# Designing a nanobody against a Parcubacteria GST N-terminal domain-containing protein

The target was a GST N-terminal domain-containing protein from the Parcubacteria group.

Target sequence: MLTLYLQPFCHYCERVLRFISEHELSVHTKDISREASVATELIALGGKRQVPYLIDETAGVSMYESADIIEYLKTHYVH

Starting nanobody, numbered sequentially rather than by an antibody scheme: QVQLQESGGGLVQPGGSLRLSCAASGSTFSIDHIGWYRQDPGKGRELVALIYRDGSTFYAGSVKGRFTISRDNAKNTVYLEMSSLKPEDTAVYYCNAQSPVSPKIRRRFWGQGTQVTVSS

Folding the sequences together gives this model.
């Protein structure tokens, strides 16, 4: 299961979302602007209030940075 | 590689208390944080509490003031003391650890879970 932490009007989040849509990947999203608890959760898990942040529970990894996220998704989920 | 084994779940009445244990083994010296998630059937896992390498802690708002996470470094064991338990705390509780594999990537490890049931 893939989970992406994001927020509205985030250029880097939009790059990841576009990649996800273009390759029809299944990703659950969590919007840190919708509830303060989601932002607090992001900080607890990743260590900083920064988006996008990806968790891949199937592979057991997590990471920041839109470019790294896109490269990861491309390598592991796109043929 | 980190292995996690939960224990301490069970059936308890509302207002009661339980202590969950998570025994960690393997390459445990590099763990950034270790803690607890919980899951209702058919739903995603909800973060409950974490304890960091430096001993600092995080609690979800729904459990703050009622749950306490702690660590016994000699036993490589993390505890979740749960008090003032409510029916909505009913879930499978999973231990989770996160550690770095590179500057940019973190590895996540799960236990198999322990059931907590709060029922009158």
């Amino acid at each position: 299961m893939l989970t992406l932490y994001l927020q509205p009007f985030c250029h880097y989040c939009e790059r990841v979302l576009r990649f996800i849509s273009e390759h029809e990947l299944s990703v659950h999203t969590k919007d840190i602007s919708r509830e303060a608890s989601v932002a607090t959760e992001l900080i607890a898990l990743g260590g900083k209030r920064q988006v996008p942040y990806l968790i891949d529970e199937t592979a057991g990894v997590s990471m920041y940075e839109s470019a790294d996220i896109i490269e990861y998704l491309k390598t592991h989920y796109v043929h | 590689q980190v292995q996690l084994q939960e224990s301490g779940g069970g059936l308890v009445q509302p207002g009661g208390s339980l202590r969950l244990s998570c025994a960690a083994s393997g390459s445990t010296f590099s763990i950034d944080h270790i803690g607890w998630y919980r899951q209702d059937p058919g739903k995603g896992r909800e973060l409950v509490a974490l304890i960091y390498r430096d001993g600092s802690t995080f609690y979800a708002g729904s459990v703050k003031g009622r749950f306490t996470i702690s660590r016994d470094n000699a036993k490589n064991t993390v505890y979740l003391e749960m008090s003032s338990l409510k029916p909505e705390d009913t879930a499978v509780y999973y231990c989770n650890a996160q550690s770095p594999v590179s500057p940019k990537i973190r590895r996540r490890f799960w236990g198999q879970g322990t059931q907590v049931t709060v029922s009158s």

All structures and binding outcomes here were predicted by computer, not measured.

## 1. S56→I, F58→Y and R108→M

Bearing S56→I, F58→Y and R108→M, the binder was predicted to bind less strongly than the starting design, which remained the template for the next round.

In the template, R108 in the binder's CDR3 loop lay against target I55, E57 and G60, with a salt bridge to E57 and a backbone hydrogen bond to G60. In CDR2, F58 rested on target helix residues T40 and A44, while S56 had no steady contact. The variant could not be placed reliably. Methionine cannot form the salt bridge, but the other mutations may share the blame.

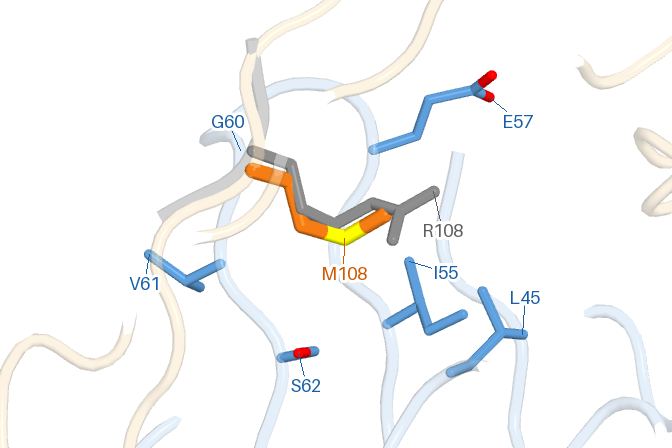
R108→M near target I55, E57 and G60, with the old side chain gray, the new one orange and target residues blue. The close-ups each come from a single predicted structure, whose polar contacts are dashed; a bond that most other predictions lack is treated as absent in the text.

## 2. F58→D and R106→S

For F58→D with R106→S, the computed verdict was a weaker binder, and the template stayed.

Binder R106 had paired backbone to backbone with target S62, a bond serine could in principle keep. Aspartate, however, put a charge where binder F58 had covered target T40 and A44, plausibly a poor match for their methyl groups. No dependable pose emerged to check this.

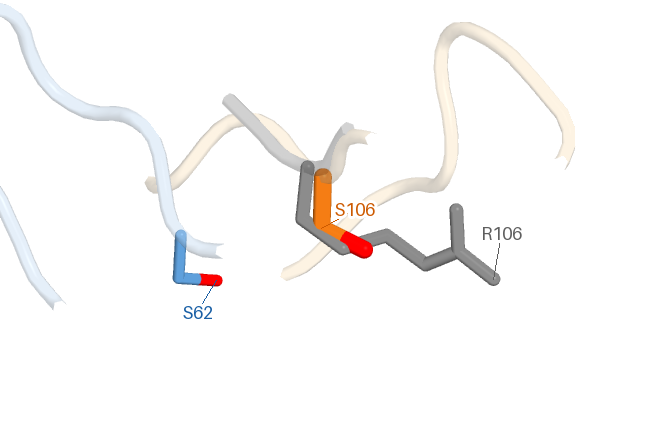
R106→S beside target S62.

## 3. F58→Y, R106→P and R108→K

Relative to the template, F58→Y, R106→P and R108→K made the predicted interaction far weaker, and none was kept.

The variant's placement was uncertain, but chemistry suggests a suspect. Proline has no backbone NH and restricts the chain, so it could have disrupted the pairing of binder position 106 with target S62. Lysine kept the charge of binder R108, though not its broad, flat tip.

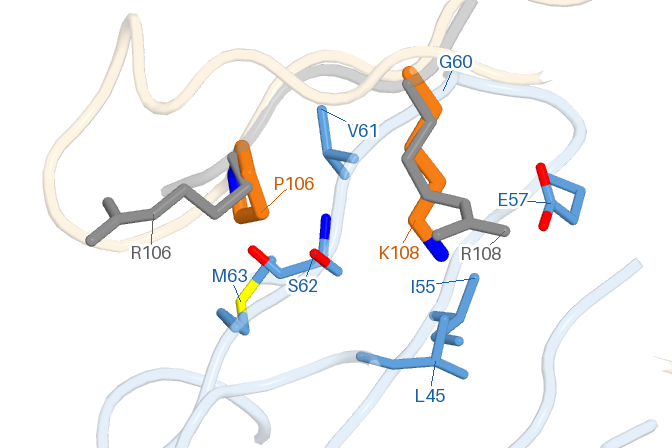
R108→K and R106→P, overlaid on the earlier design's pose, near target E57, G60 and S62.

## 4. K104→N, I105→R and R108→L

Following K104→N, I105→R and R108→L, the complex showed improved predicted binding, and this variant became the template.

Binder position 104 traded a salt bridge with target D68 for packing and a backbone hydrogen bond with target Y64. Position 105 shifted its packing from target V61 to M63. Binder L108 gave up the salt bridge to target E57 but kept the backbone bond to G60, lying along G60, V61 and S62. Elsewhere, binder R45 gained contact with target E57, while binder H33 and Q98 lost hydrogen bonds to target L45, and binder W110 lost its bond to E57.

Longer backbone pairing along the target strand may have outweighed these losses, although no single mutation can take the credit.

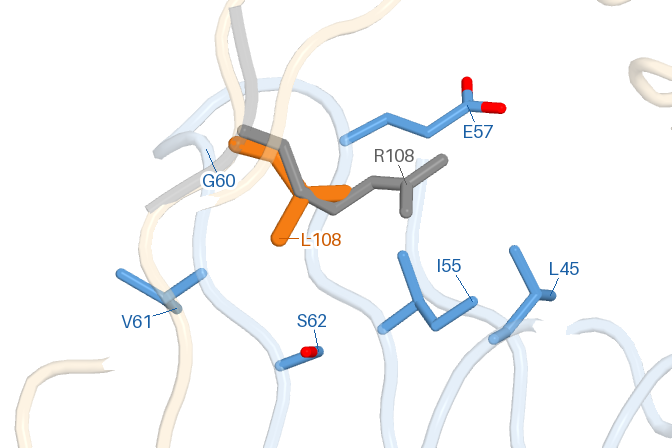
R108→L with target E57, G60, V61 and S62.

## 5. Y52→V

With Y52→V, predicted affinity stayed about the same, and the template kept its tyrosine.

Binder Y52 had hydrogen-bonded to the backbone of target A44. Valine made no lasting contact, but binder H33 picked up a bond to that backbone, and the backbone of binder R45 bonded to target E57. These gains may have offset the loss.

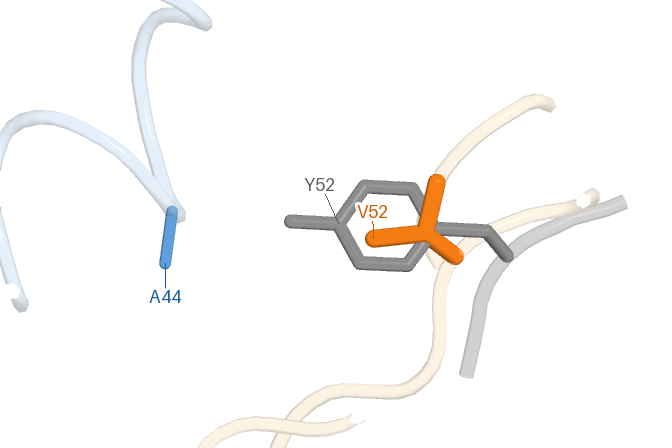
Y52→V beside target A44.

## 6. L50→I, R105→P and L108→I

Carrying L50→I, R105→P and L108→I, the binder was expected to bind far less strongly, and the variant was dropped.

In the template, binder L50 touched target A44, binder R105 touched target M63, and binder L108 followed the strand from G60 to S62. The variant had no reliable pose. Proline may have distorted the paired CDR3 backbone, and isoleucine, which branches closer to the backbone than leucine, may have fitted less well.

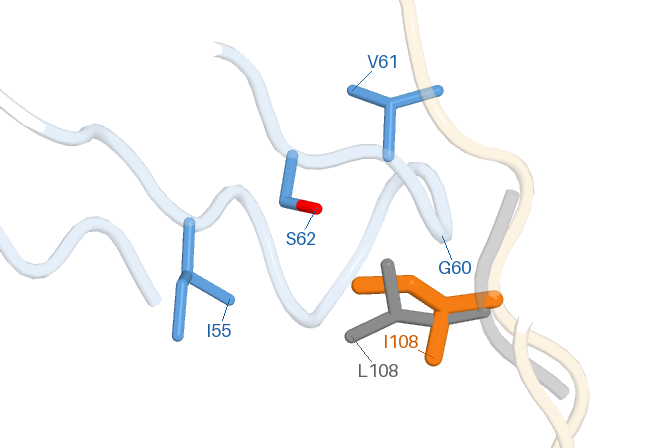
L108→I near target I55, G60, V61 and S62.

## 7. Y52→R and F58→H

The variant with Y52→R and F58→H came out as a roughly equivalent binder in the prediction, leaving the template unchanged.

Binder R52 only grazed target A44, losing tyrosine's hydrogen bond. Binder H58 covered target T40 and A44 as phenylalanine had, and binder H33 gained packing against target L45. This suggested that another flat ring could serve at position 58.

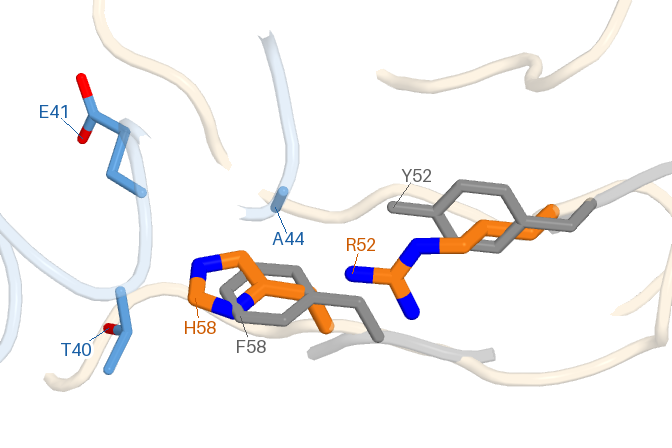
F58→H and Y52→R with target T40, E41 and A44.

## 8. H33→Y and Y52→F

Compared with the template, H33→Y and Y52→F made the modelled interaction much weaker, so both were discarded.

Binder H33, in CDR1, had only brushed target A44 and L45. Phenylalanine removed the hydroxyl of binder Y52, yet losing its bond to target A44 had been tolerated in rounds 5 and 7. Crowding by the larger ring at position 33 is therefore plausible, though there was no trustworthy pose to confirm it.

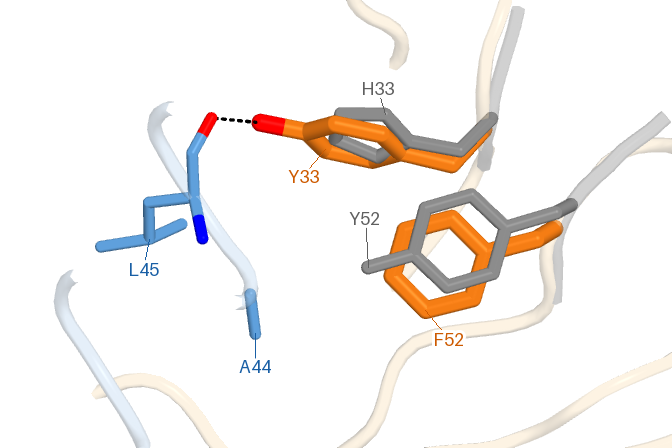
H33→Y and Y52→F near target A44 and L45.

## 9. H33→T

After H33→T, the complex showed stronger computed binding, and the mutation entered the template.

Histidine's slight contact with target A44 and L45 gave way to no steady contact at all, while the backbone of binder R45 gained a hydrogen bond to target E57. A smaller residue may have let the binder settle better. However, the same bond had appeared in round 5 without a net gain, so the contacts did not fully explain the result.

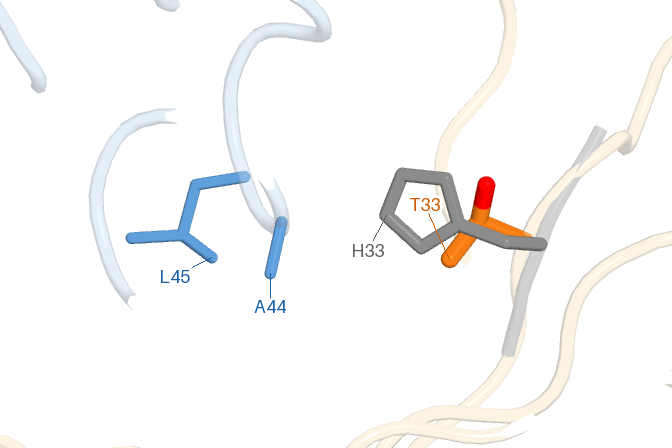
H33→T near target A44 and L45.

## 10. L50→R, Y52→H and R105→P

With L50→R, Y52→H and R105→P, predicted affinity fell far below that of the template, which was retained.

Binder L50 and Y52 had both met target A44, and binder R105 lay across target V61 and M63. The variant could not be positioned with confidence. A long, charged arginine may have suited the small alanine patch poorly, and proline again threatened the CDR3 backbone.

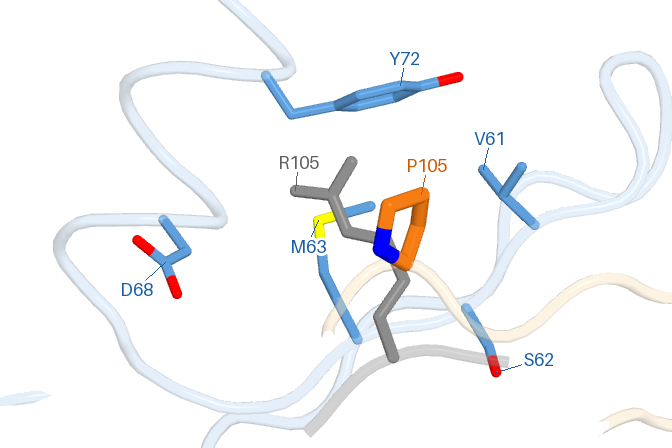
R105→P with target V61, M63, D68 and Y72.

## 11. Y52→L, R105→N and R107→Y

Bearing Y52→L, R105→N and R107→Y, the binder was predicted to hold the target far more weakly, and the template stood.

Binder Y52 had hydrogen-bonded to the target backbone at A44, and binder R107 had done so at A59 and G60. The new contacts were uncertain, but those bonds were at risk, and asparagine lacks the long carbon stem with which R105 probably covered target V61 and M63.

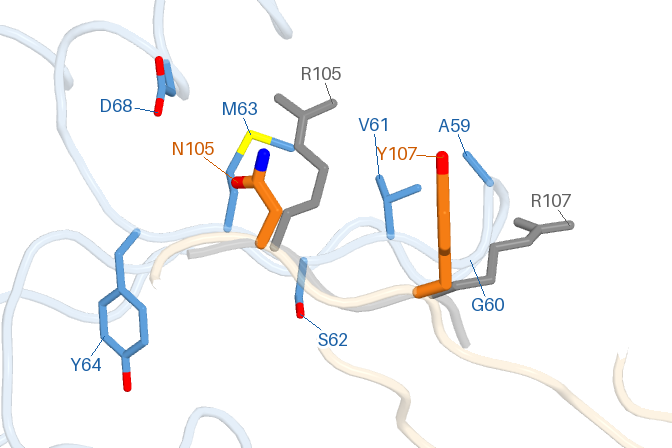
R105→N and R107→Y along target A59 to Y64.

## 12. F58→L and R105→S

For F58→L with R105→S, the predicted verdict was a much poorer binder, and neither was carried forward.

The binder lost both the ring over target T40 and A44 and the long side chain over target V61 and M63. Reduced packing at either patch could account for the drop, but no convincing pose was available to tell.

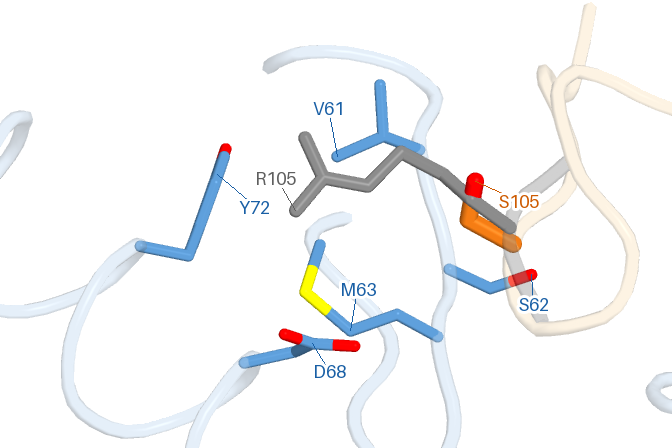
R105→S with target V61, M63, D68 and Y72.

## 13. F29→S and F58→Y

Relative to the template, F29→S and F58→Y strengthened the predicted interaction, and both were adopted.

Binder Y58 sat on target T40 and A44 as phenylalanine had, while position 29 had no steady contact before or after. Hydrogen bonds from binder R45 to target E57 and from binder N104 to target K48 disappeared, so the contacts did not explain the gain. F58→Y had also featured in rounds 1 and 3, a reminder that a losing combination does not condemn each of its mutations.

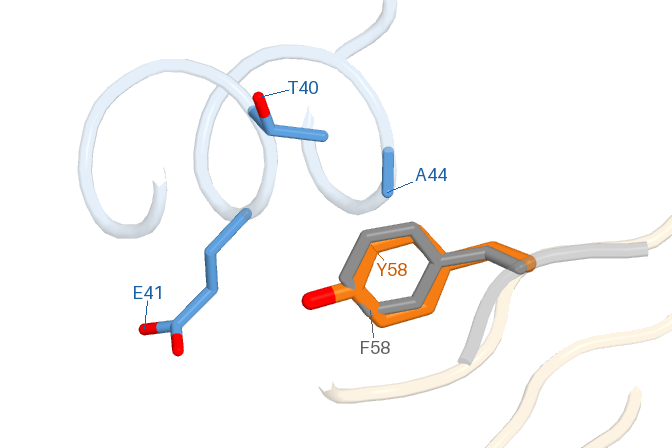
F58→Y with target T40, E41 and A44.

## 14. Y52→I, Q98→I and L108→N

Following Y52→I, Q98→I and L108→N, the complex showed greatly impaired predicted binding, and the template was kept.

Binder I52 lost the bond to target A44, while I98 packed against target L45, which glutamine had only skimmed. Binder N108 held on to target G60 and added a hydrogen bond to S62, but neither it nor binder R105 still covered target V61. New contacts from binder L47 to target E41 and binder R106 to target G46 did not compensate. Uncovering the hydrophobic V61 may have been the main cost.

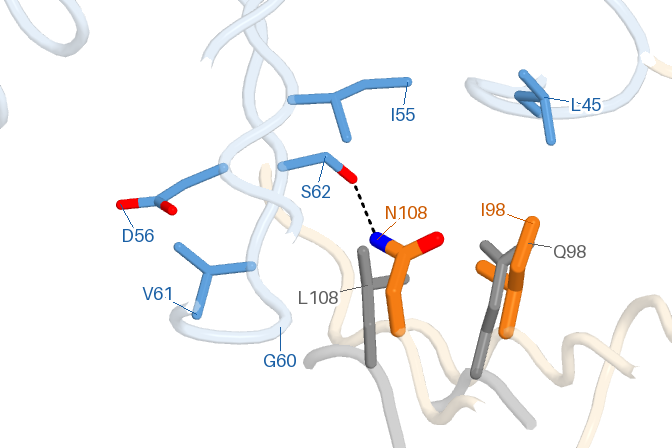
L108→N and Q98→I near target L45, G60, V61 and S62.

## 15. L50→V, R105→K and R107→K

With L50→V, R105→K and R107→K, computed affinity dropped sharply, and the variant was set aside.

The shorter binder V50 scarcely reached target A44. Binder K105 still covered target V61 and M63, and position 107 remained only lightly engaged. Binder W110 lost its bond to the backbone of target E57, although binder Y37 and L108 gained packing on target L45 and S62, respectively. The losses at A44 and E57 may have mattered, but they seem modest for so large a drop.

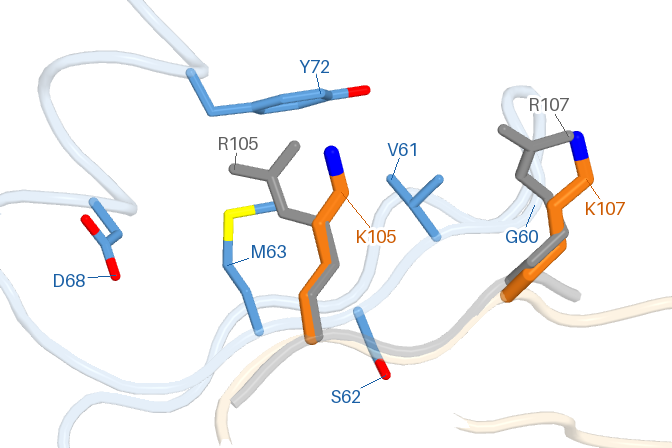
R105→K and R107→K near target G60, V61 and M63.

## 16. Y52→P and R105→H

Carrying Y52→P and R105→H, the binder was expected to bind far less strongly, and the template did not change.

Binder P52 lost the bond to target A44. Binder H105 kept contact with target M63 and hydrogen-bonded to D68, but left V61. Binder N104 gained a bond to target K48 while losing its packing on E65. As in round 14, new polar contacts may have been a poor trade for covering V61, though proline could also have disturbed CDR2.

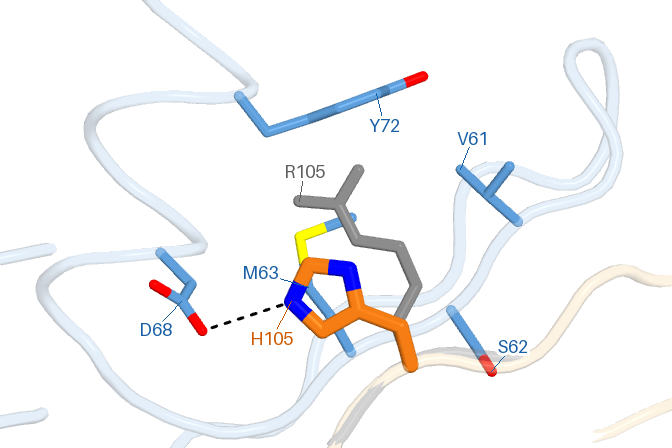
R105→H with target V61, M63, D68 and Y72.

## The best design and what this target wants

The best design came from round 13 and carried F29→S, H33→T, F58→Y, K104→N, I105→R and R108→L. It was predicted to bind far better than the starting nanobody, with a confidently modelled interface.

Final sequence: QVQLQESGGGLVQPGGSLRLSCAASGSTSSIDTIGWYRQDPGKGRELVALIYRDGSTYYAGSVKGRFTISRDNAKNTVYLEMSSLKPEDTAVYYCNAQSPVSPNRRRLFWGQGTQVTVSS

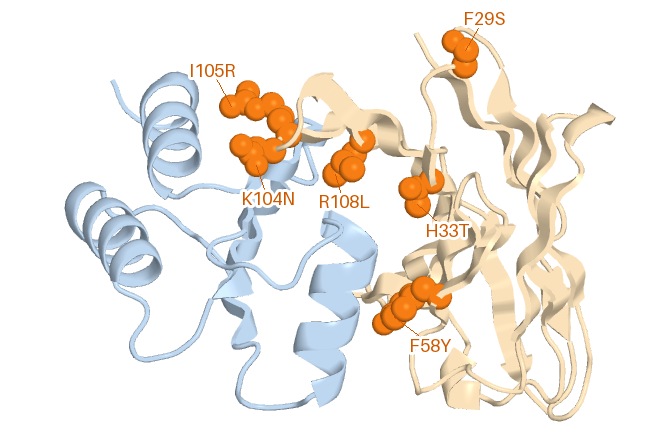
The final complex, with the target pale blue, the binder pale orange and side chains that differ from the start as orange spheres.

The predictions favored a CDR3 running along the target's strand, with binder N104, R106 and L108 pairing backbone to backbone with target Y64, S62 and G60, respectively. They favored a long arginine at 105 and a hydrophobic leucine at 108, together covering target V61 and M63. Every replacement of R105 or L108 fared far worse, although always alongside other mutations. The original salt bridges were dispensable in this arrangement.

On the target's helix, the predictions favored a ring at binder position 58 over T40 and A44, with binder leucines 50 and 47 against A44 and L45. The small threonine beat histidine at binder position 33, while position 52 could give up its hydrogen bond. Framework residues R45 and W110 completed the interface at target E57.

The changes to avoid, all inferred from combined mutations, were proline in the contacting loops, extra bulk at 33, charge at 50 or 58, a shorter side chain at 50, and hydrogen bonds gained at the expense of covering target V61.